Side-chain replacements in a nanobody directed at a bacterial cyclophilin-like protein

The target was a bacterial cyclophilin-like domain-containing protein, with the sequence: MQITVSTNGVSIAYELNDSTASKELYAQLPMTIEVEDYGGLEKIFYPPNKLATSDTPLVKKANVGTLAYYAPWGDVVMFYKGFGSASGLYELGHAVSGADQITSLSGTIQIEKSGD

The starting nanobody, numbered sequentially along its chain, was: EVQLVESGGGLVEAGGSLRLSCVASGLTIYRSEMAWFRQVPGQEREFVSHITARLGTTYYADSVKGRFTISRDNAKNAMYLQMNELKPDDTAVYYCAATNKKYVDIDDPSSYDFWGQGTQVTVSS

Here is the predicted structure of the unmutated complex.
Amino acid sequence: MQITVSTNGVSIAYELNDSTASKELYAQLPMTIEVEDYGGLEKIFYPPNKLATSDTPLVKKANVGTLAYYAPWGDVVMFYKGFGSASGLYELGHAVSGADQITSLSGTIQIEKSGD
Amino acid sequence: EVQLVESGGGLVEAGGSLRLSCVASGLTIYRSEMAWFRQVPGQEREFVSHITARLGTTYYADSVKGRFTISRDNAKNAMYLQMNELKPDDTAVYYCAATNKKYVDIDDPSSYDFWGQGTQVTVSS
């Protein structure tokens, strides 16, 4: 499963893993949604429906381009700097292109199934 | 300056109920990780309950699950702990705690930067 995150000339492609949370994110696409910068490490958005995290791996070490879900807040996290791990931080996938453009995401973004 | 002020403690018979309140100033409860801890003299602070920023996901210590309910009122900037089916073992000073950090160990007192003065809860048999 691949998704494309885009706005105003910025485009990032993510490869999703086969986890329950990743399948639930994919099923809510397409979406047009607000993105926030948090802590100078990540861009975040809140999917309309929370993701179930059964059979979903925890992030062991977040790197630039890690895509994650932080279940306690209910946000999808697009890391653009290295972090580590945290309780409740689940791995969804990783960037396959455009990771250096994640910091440029702002305002309203489009998230689509790739190839659509 | 962040201030957290607890109230609602008191003396109650076993099986009774109390509702604790924590009113915050200098931080916004909606954007904060908030918790209740309790302490018996001579012991370390014990985790009771946590409510997350944003989504408001709730967590409870096993010893209070099903009896206690954490909640918040964002308009009043207040957090609450409804305590039902109280037992003598629930006797403690109850503390409100908060942090603006995102990734926290919810049951570790060192995760929280701001603390109230505490309110005494005493459950008689």

All structures and binding effects described here were predicted by computation, and none was measured.

The first design, E33S/R54P, was strongly disfavored by the calculation relative to the starting nanobody. Glu33 in CDR1 had formed a hydrogen bond with target Trp73, which the shorter serine only grazed. In CDR2, Pro54 still lay against target Tyr46 and Trp73 but could not reproduce the arginine's salt bridge to target Glu36. New contacts from nearby binder residues apparently did not compensate, and the starting sequence remained the baseline.

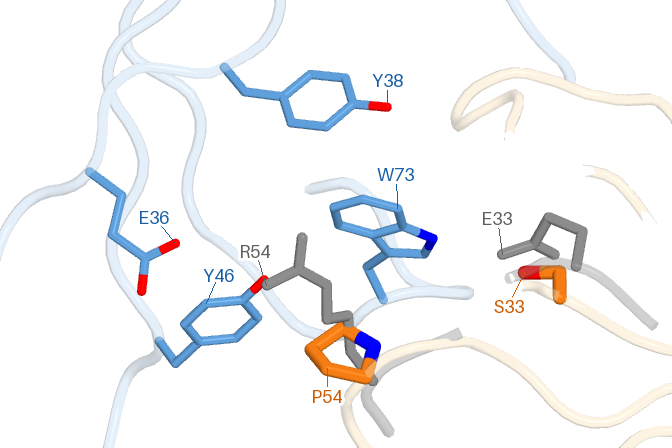
R54P and E33S near target Glu36, Tyr46 and Trp73, with old side chains in gray, new ones in orange and target residues in blue. Each close-up shows one of several predicted models, with close polar atoms joined by dashes; the text follows the consensus of the predictions, so the two can differ.

With A53P/R54V, predicted affinity increased. Pro53 rested on target Trp73 as alanine had, and Val54 retained only the contact with target Tyr46. The salt bridge to target Glu36 passed from Arg54 to Arg31 in CDR1, so the acid kept a partner. Proline may also have stiffened CDR2, although the two replacements were not tested separately. Both entered the baseline.

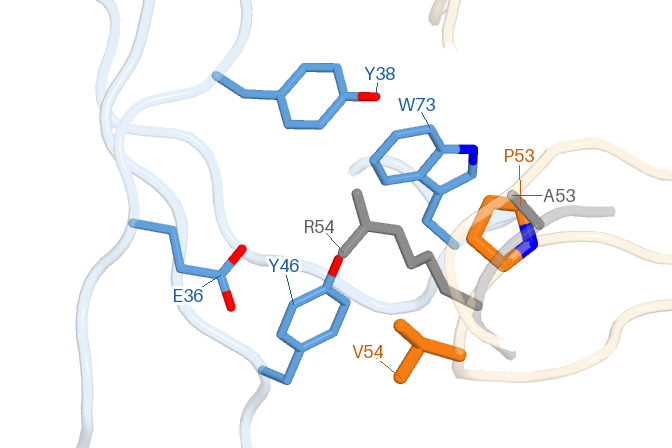
R54V and A53P beside target Glu36, Tyr46 and Trp73.

Adding S32Y/T52S/T57I/I106M gave stronger predicted binding. Ser52 preserved the hydrogen bond to the backbone of target Pro72 and now packed against target Trp73. Ile57 gave up its predecessor's bond to that backbone and lay against target Lys50 and Trp73, while Met106 in CDR3 reached target Pro72. Tyr32 made no persistent contact. Binder Lys102 and Tyr103 also gained backbone hydrogen bonds. Better nonpolar coverage around the target's proline and tryptophan plausibly contributed, and all four replacements were carried forward.

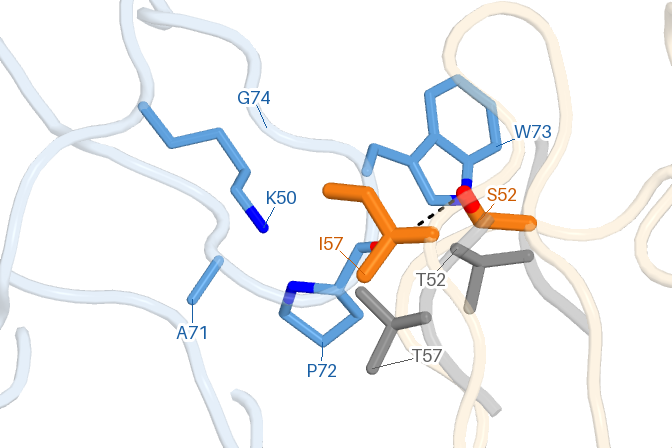
T57I and T52S around target Lys50, Pro72 and Trp73.

Predicted affinity decreased with L55V/K102R, which was not kept. Val55 in CDR2 retained leucine's contact with target Tyr46 but no longer reached target Gly74. In CDR3, Lys102 had lain among target Tyr38, Tyr70 and Trp73 while pairing with target Glu42 and Asp75. Arginine kept these interactions but lost the backbone hydrogen bond to target Tyr38, and binder Ser52 and Met106 lost their contacts with target Pro72. The broader guanidinium group may have fitted this aromatic site less well.

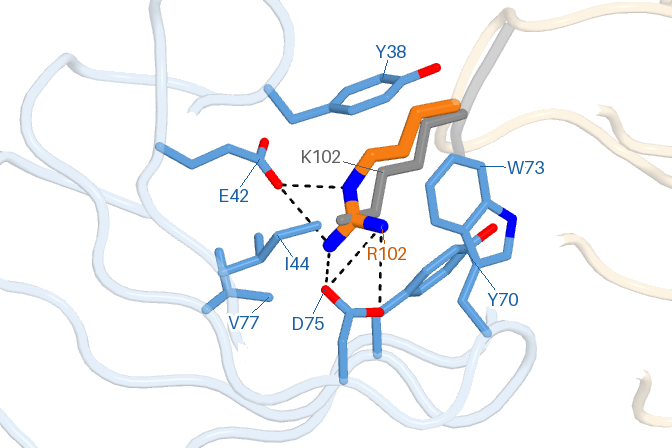
K102R among target Tyr38, Glu42, Tyr70, Trp73 and Asp75.

The calculation strongly disfavored P53V/L55Y, and the baseline stood. Val53 still touched target Trp73. Tyr55 kept the leucine's contacts and added packing against target Lys50 and a hydrogen bond to the backbone of target Pro47. These contacts did not explain the result, although losing the proline's restraint on the loop was one possible cost.

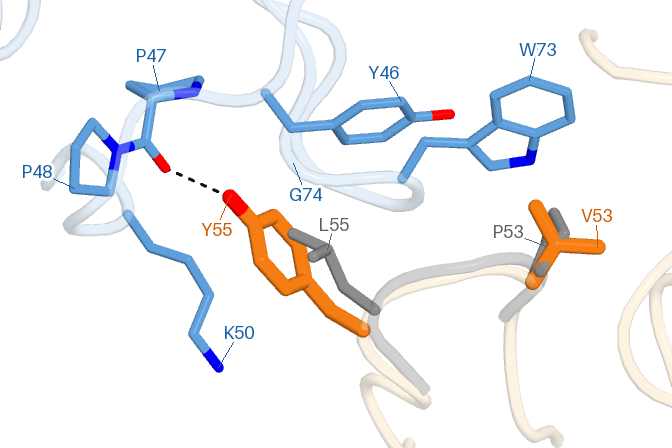
L55Y and P53V near target Tyr46, Pro47, Lys50 and Trp73.

For E33Y/P53I/V54L/I57Y, predicted binding was weaker than for the baseline. Tyr33 packed against target Pro72 and Trp73 but lacked glutamate's hydrogen bond to the latter. Ile53 and Leu54 kept their predecessors' partners, whereas Tyr57 left target Trp73 and bonded to the backbone of target Lys50. Binder Ser52, Leu55 and Met106 each lost a contact, suggesting that the larger side chains disturbed their neighbors. None was retained.

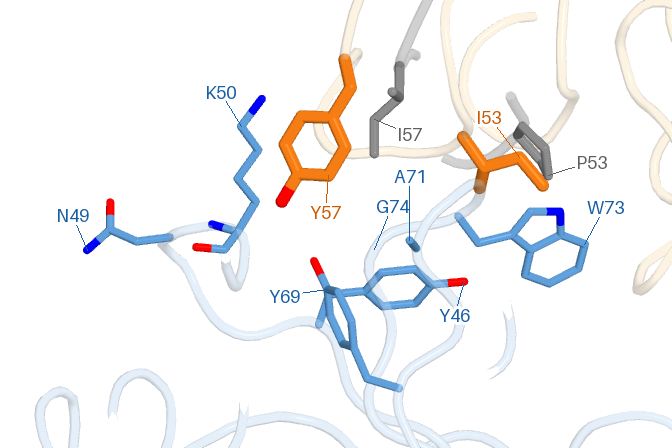
I57Y and P53I near target Tyr46, Lys50, Trp73 and Gly74.

The pair S52L/Y59L produced a large decrease in predicted affinity and was discarded. Both replacements removed a hydroxyl group from CDR2. Leu52 packed against target Pro72 and Trp73 without serine's hydrogen bond to the target backbone. Tyr59 had bonded to the backbone of target Ala71 and lain against target Pro72, whereas leucine made no stable contact. Nonpolar packing was probably a poor substitute along this exposed stretch of main chain.

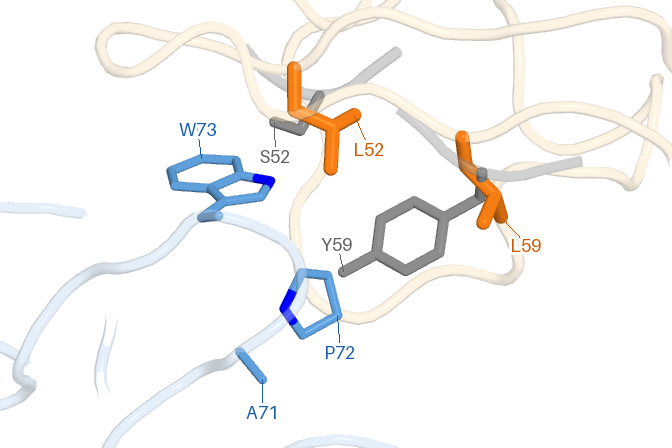
S52L and Y59L beside target Ala71, Pro72 and Trp73.

With R31H/V54F, predicted affinity was essentially unchanged, as was the baseline. His31, shorter and usually uncharged, lost the salt bridge to target Glu36, while Phe54 reached target Trp73 as well as Tyr46. Binder Glu33 and Ser52 ceased to pack against that tryptophan, and binder Lys102 lost its backbone bond to target Tyr38. The added aromatic contact may have offset these losses, or they may have mattered little.

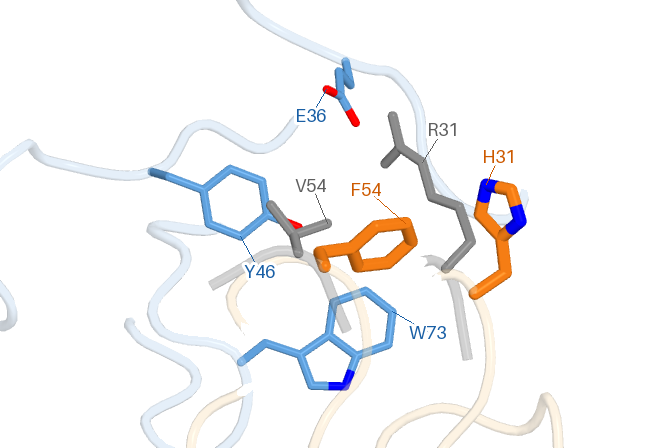
V54F and R31H near target Glu36, Tyr46 and Trp73.

Predicted binding was much weaker for E33Y/I57V, so neither replacement was adopted. Tyr33 again lacked the hydrogen bond to target Trp73, this time bonding to the backbone of target Pro72, a contact that binder Ser52 lost. Val57, one carbon smaller than isoleucine, withdrew from target Lys50 and Trp73 and only brushed Pro72. The tryptophan thus lost both a polar and a nonpolar partner, either of which could have mattered.

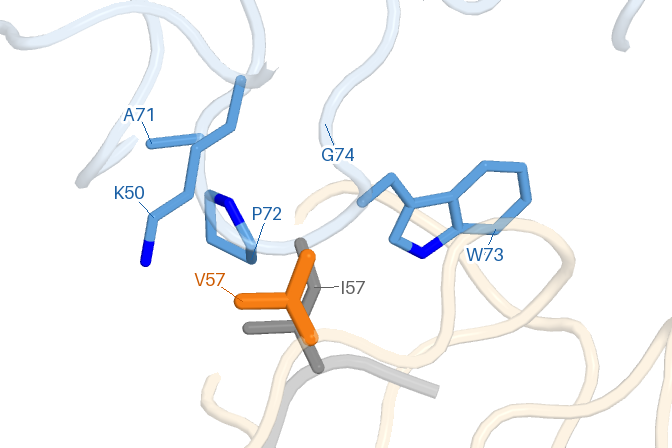
I57V near target Lys50, Pro72 and Trp73.

The design carrying P53M/D105Q was also heavily disfavored by the calculation and was set aside. Gln105 in CDR3 gained a hydrogen bond to the backbone of target Ser85, where aspartate had only skimmed target Ser87. Met53, however, made no lasting contact, binder Glu33 and Ser52 stopped packing against target Trp73, and Val54 left target Tyr46. Binder Arg31 engaged both aromatic residues, but the pattern suggested a less well seated CDR2.

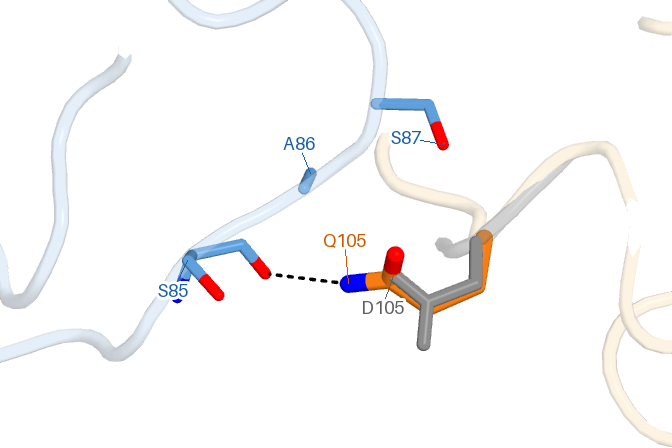
D105Q near target Ser85, Ala86 and Ser87, with the old binder laid onto the new pose.

Predicted affinity decreased sharply with S52E/I57V, leaving the baseline in place. Glu52 packed against target Pro72 but lost serine's backbone partner and its contact with target Trp73. A carboxylate cannot ordinarily donate a hydrogen bond to a carbonyl and is costly to bury against nonpolar rings. Val57 touched target Lys50 but again fell short of Trp73, so both replacements may have contributed.

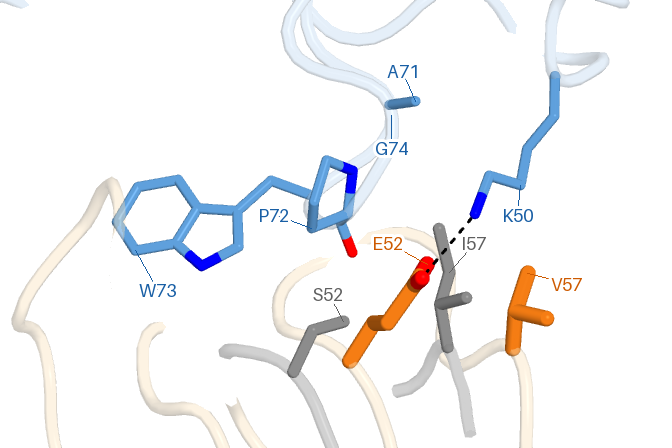
S52E and I57V around target Lys50, Pro72 and Trp73.

The combination P53I/V54W/N100W/K102Y was strongly disfavored by the calculation and was dropped. No reliable binding arrangement emerged, so new contacts could not be assigned. Tyr102 removed the positive charge that had paired with target Glu42 and Asp75, while the tryptophans added bulk at binder positions facing target Tyr46 and Tyr38. Lost charge pairing and crowding were both plausible causes.

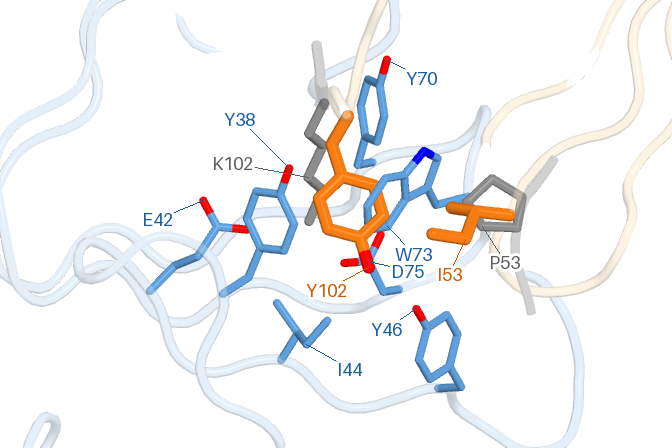
K102Y and P53I, laid onto the earlier design's pose, near target Glu42, Tyr70, Trp73 and Asp75.

Much weaker binding was predicted for P53A/N100R/K101R/V104I, which was not carried forward. Ala53 lost the proline's contact with target Trp73, and Arg100 lost the hydrogen bond that the Asn100 backbone had made to target Tyr38. Arg101 and Ile104 remained as peripheral as their predecessors. The Arg31 salt bridge to target Glu36 also disappeared. Since arginine has the same backbone groups as asparagine, the missing bond at position 100 implied a shift in CDR3.

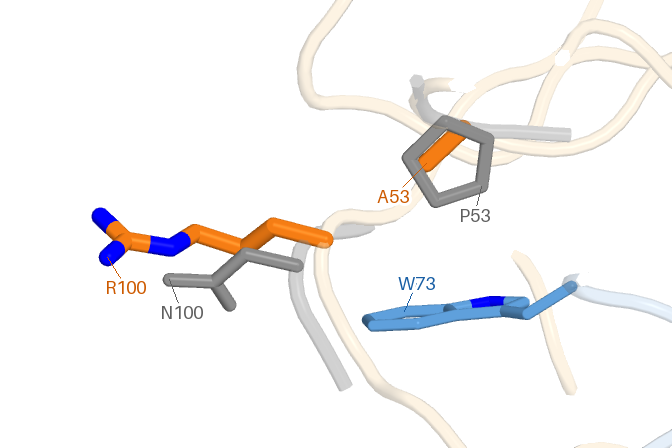
N100R and P53A with target Trp73.

Replacing four consecutive CDR3 residues, N100S/K101S/K102M/Y103R, greatly decreased predicted affinity, and the baseline was retained. Ser100 kept the backbone bond to target Tyr38, and Ser101 remained marginal. Neutral Met102 touched only that tyrosine, losing both salt bridges and the packing against target Tyr70 and Trp73. Tyr103 had lain against target Tyr70, Phe83, Ala86 and Leu89 while hydrogen-bonding to target Glu42. Arginine occupied the same site and paired with the glutamate but lost the backbone bond to target Tyr70. Its charge apparently could not make up for these losses.

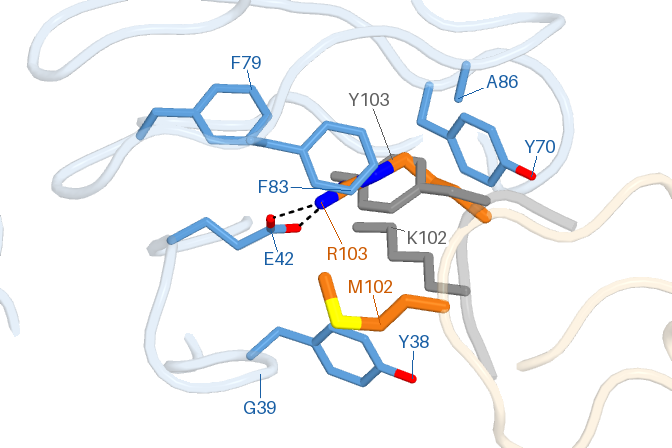
Y103R and K102M among target Tyr38, Glu42, Tyr70 and Phe83.

The calculation favored L55V/S111N, which became the new baseline. Val55 again touched target Tyr46 alone, and Asn111 in CDR3, like serine, made no persistent contact. Binder Tyr59 now bonded to the backbone of target Pro72, while Ser52 and Met106 lost their contacts there and Glu33 kept only its hydrogen bond to target Trp73. These changes did not readily explain the gain. The outcome did suggest that K102R had been the liability in the earlier design containing L55V.

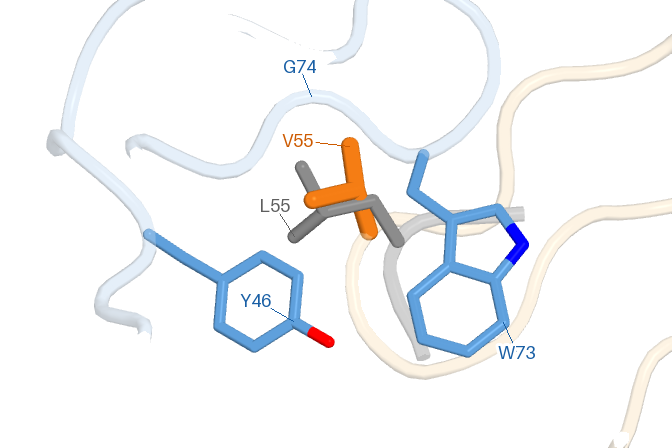
L55V beside target Tyr46, Trp73 and Gly74.

Against this baseline, P53I/Y59L/K101P/Y103G gave far weaker predicted binding and was rejected. The complex could not be modelled with confidence. Gly103 removed the ring that had occupied the site lined by target Tyr70, Phe83 and Leu89, and Leu59 lacked the hydroxyl for bonding to target Pro72. Moving from proline at position 53 and to proline at 101 may also have reshaped both loops.

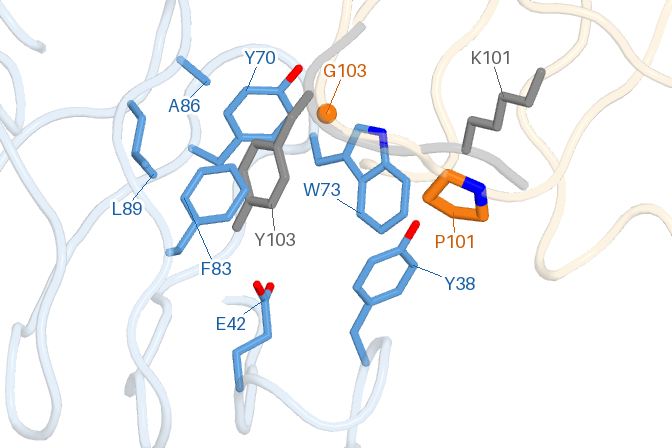
Y103G and K101P, laid onto the earlier design's pose, near target Tyr38, Glu42, Tyr70 and Phe83.

For V55F/N100K/Y103G/V104T, predicted affinity likewise decreased greatly, and the baseline was kept. Again no dependable pose was found. Phe55 added bulk at a position facing target Tyr46, Lys100 added charge near target Tyr38, and Thr104 altered a marginal contact. The replacement shared with the preceding design, Y103G, pointed to the emptied tyrosine site as a likely cause, although it was never tested alone.

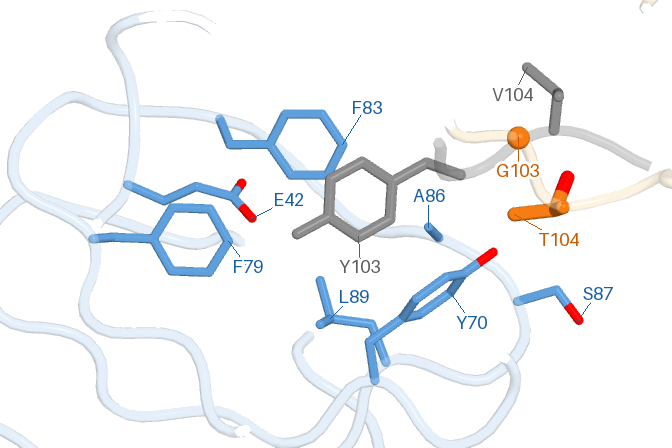
Y103G and V104T, laid onto the earlier design's pose, near target Glu42, Tyr70, Phe83 and Leu89.

The best design carried S32Y/T52S/A53P/R54V/L55V/T57I/I106M/S111N and had much stronger predicted binding than the starting nanobody, with a confidently modelled interface.

Its sequence was: EVQLVESGGGLVEAGGSLRLSCVASGLTIYRYEMAWFRQVPGQEREFVSHISPVVGITYYADSVKGRFTISRDNAKNAMYLQMNELKPDDTAVYYCAATNKKYVDMDDPSNYDFWGQGTQVTVSS

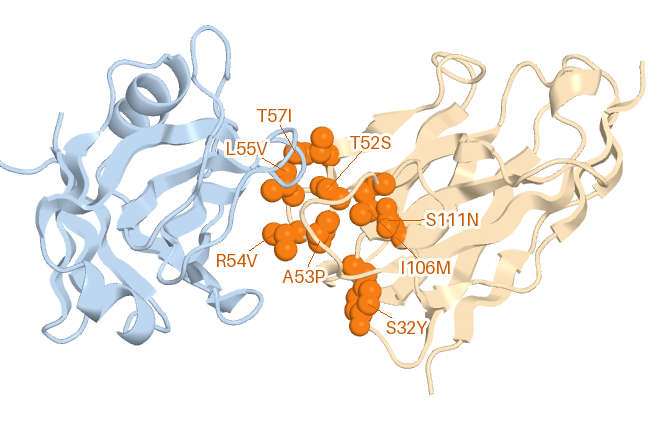
The final complex, with the target in pale blue, the binder in pale orange and side chains differing from the start as orange spheres.

Taken together, the predictions favored a binder anchored by two CDR3 residues. Lysine at position 102 suited the aromatic surroundings of target Tyr38, Tyr70 and Trp73 while pairing with target Glu42 and Asp75. Tyrosine at 103 both bonded to target Glu42 and covered target Phe83, Ala86 and Leu89, and the backbone of binder residues 100, 102 and 103 supplied further hydrogen bonds. Around target Pro72 and Trp73, the preferred binder residues were a hydrogen-bonding glutamate at 33, a small serine at 52, proline at 53, isoleucine at 57 and tyrosine at 59. Valines at 54 and 55 sufficed against target Tyr46. Binder Arg31 paired with target Glu36, although a design with histidine there and phenylalanine at 54 fared about equally well.

Because replacements were always made in groups, individual preferences remained inferences. The predictions argued against replacing Lys102, Tyr103, Glu33 or Pro53, placing a large or charged side chain at 52, shortening Ile57, or removing the hydroxyl-bearing ring at 59. They favored compact side chains fitted around target Trp73, with the charge pairing and aromatic packing of CDR3 left intact.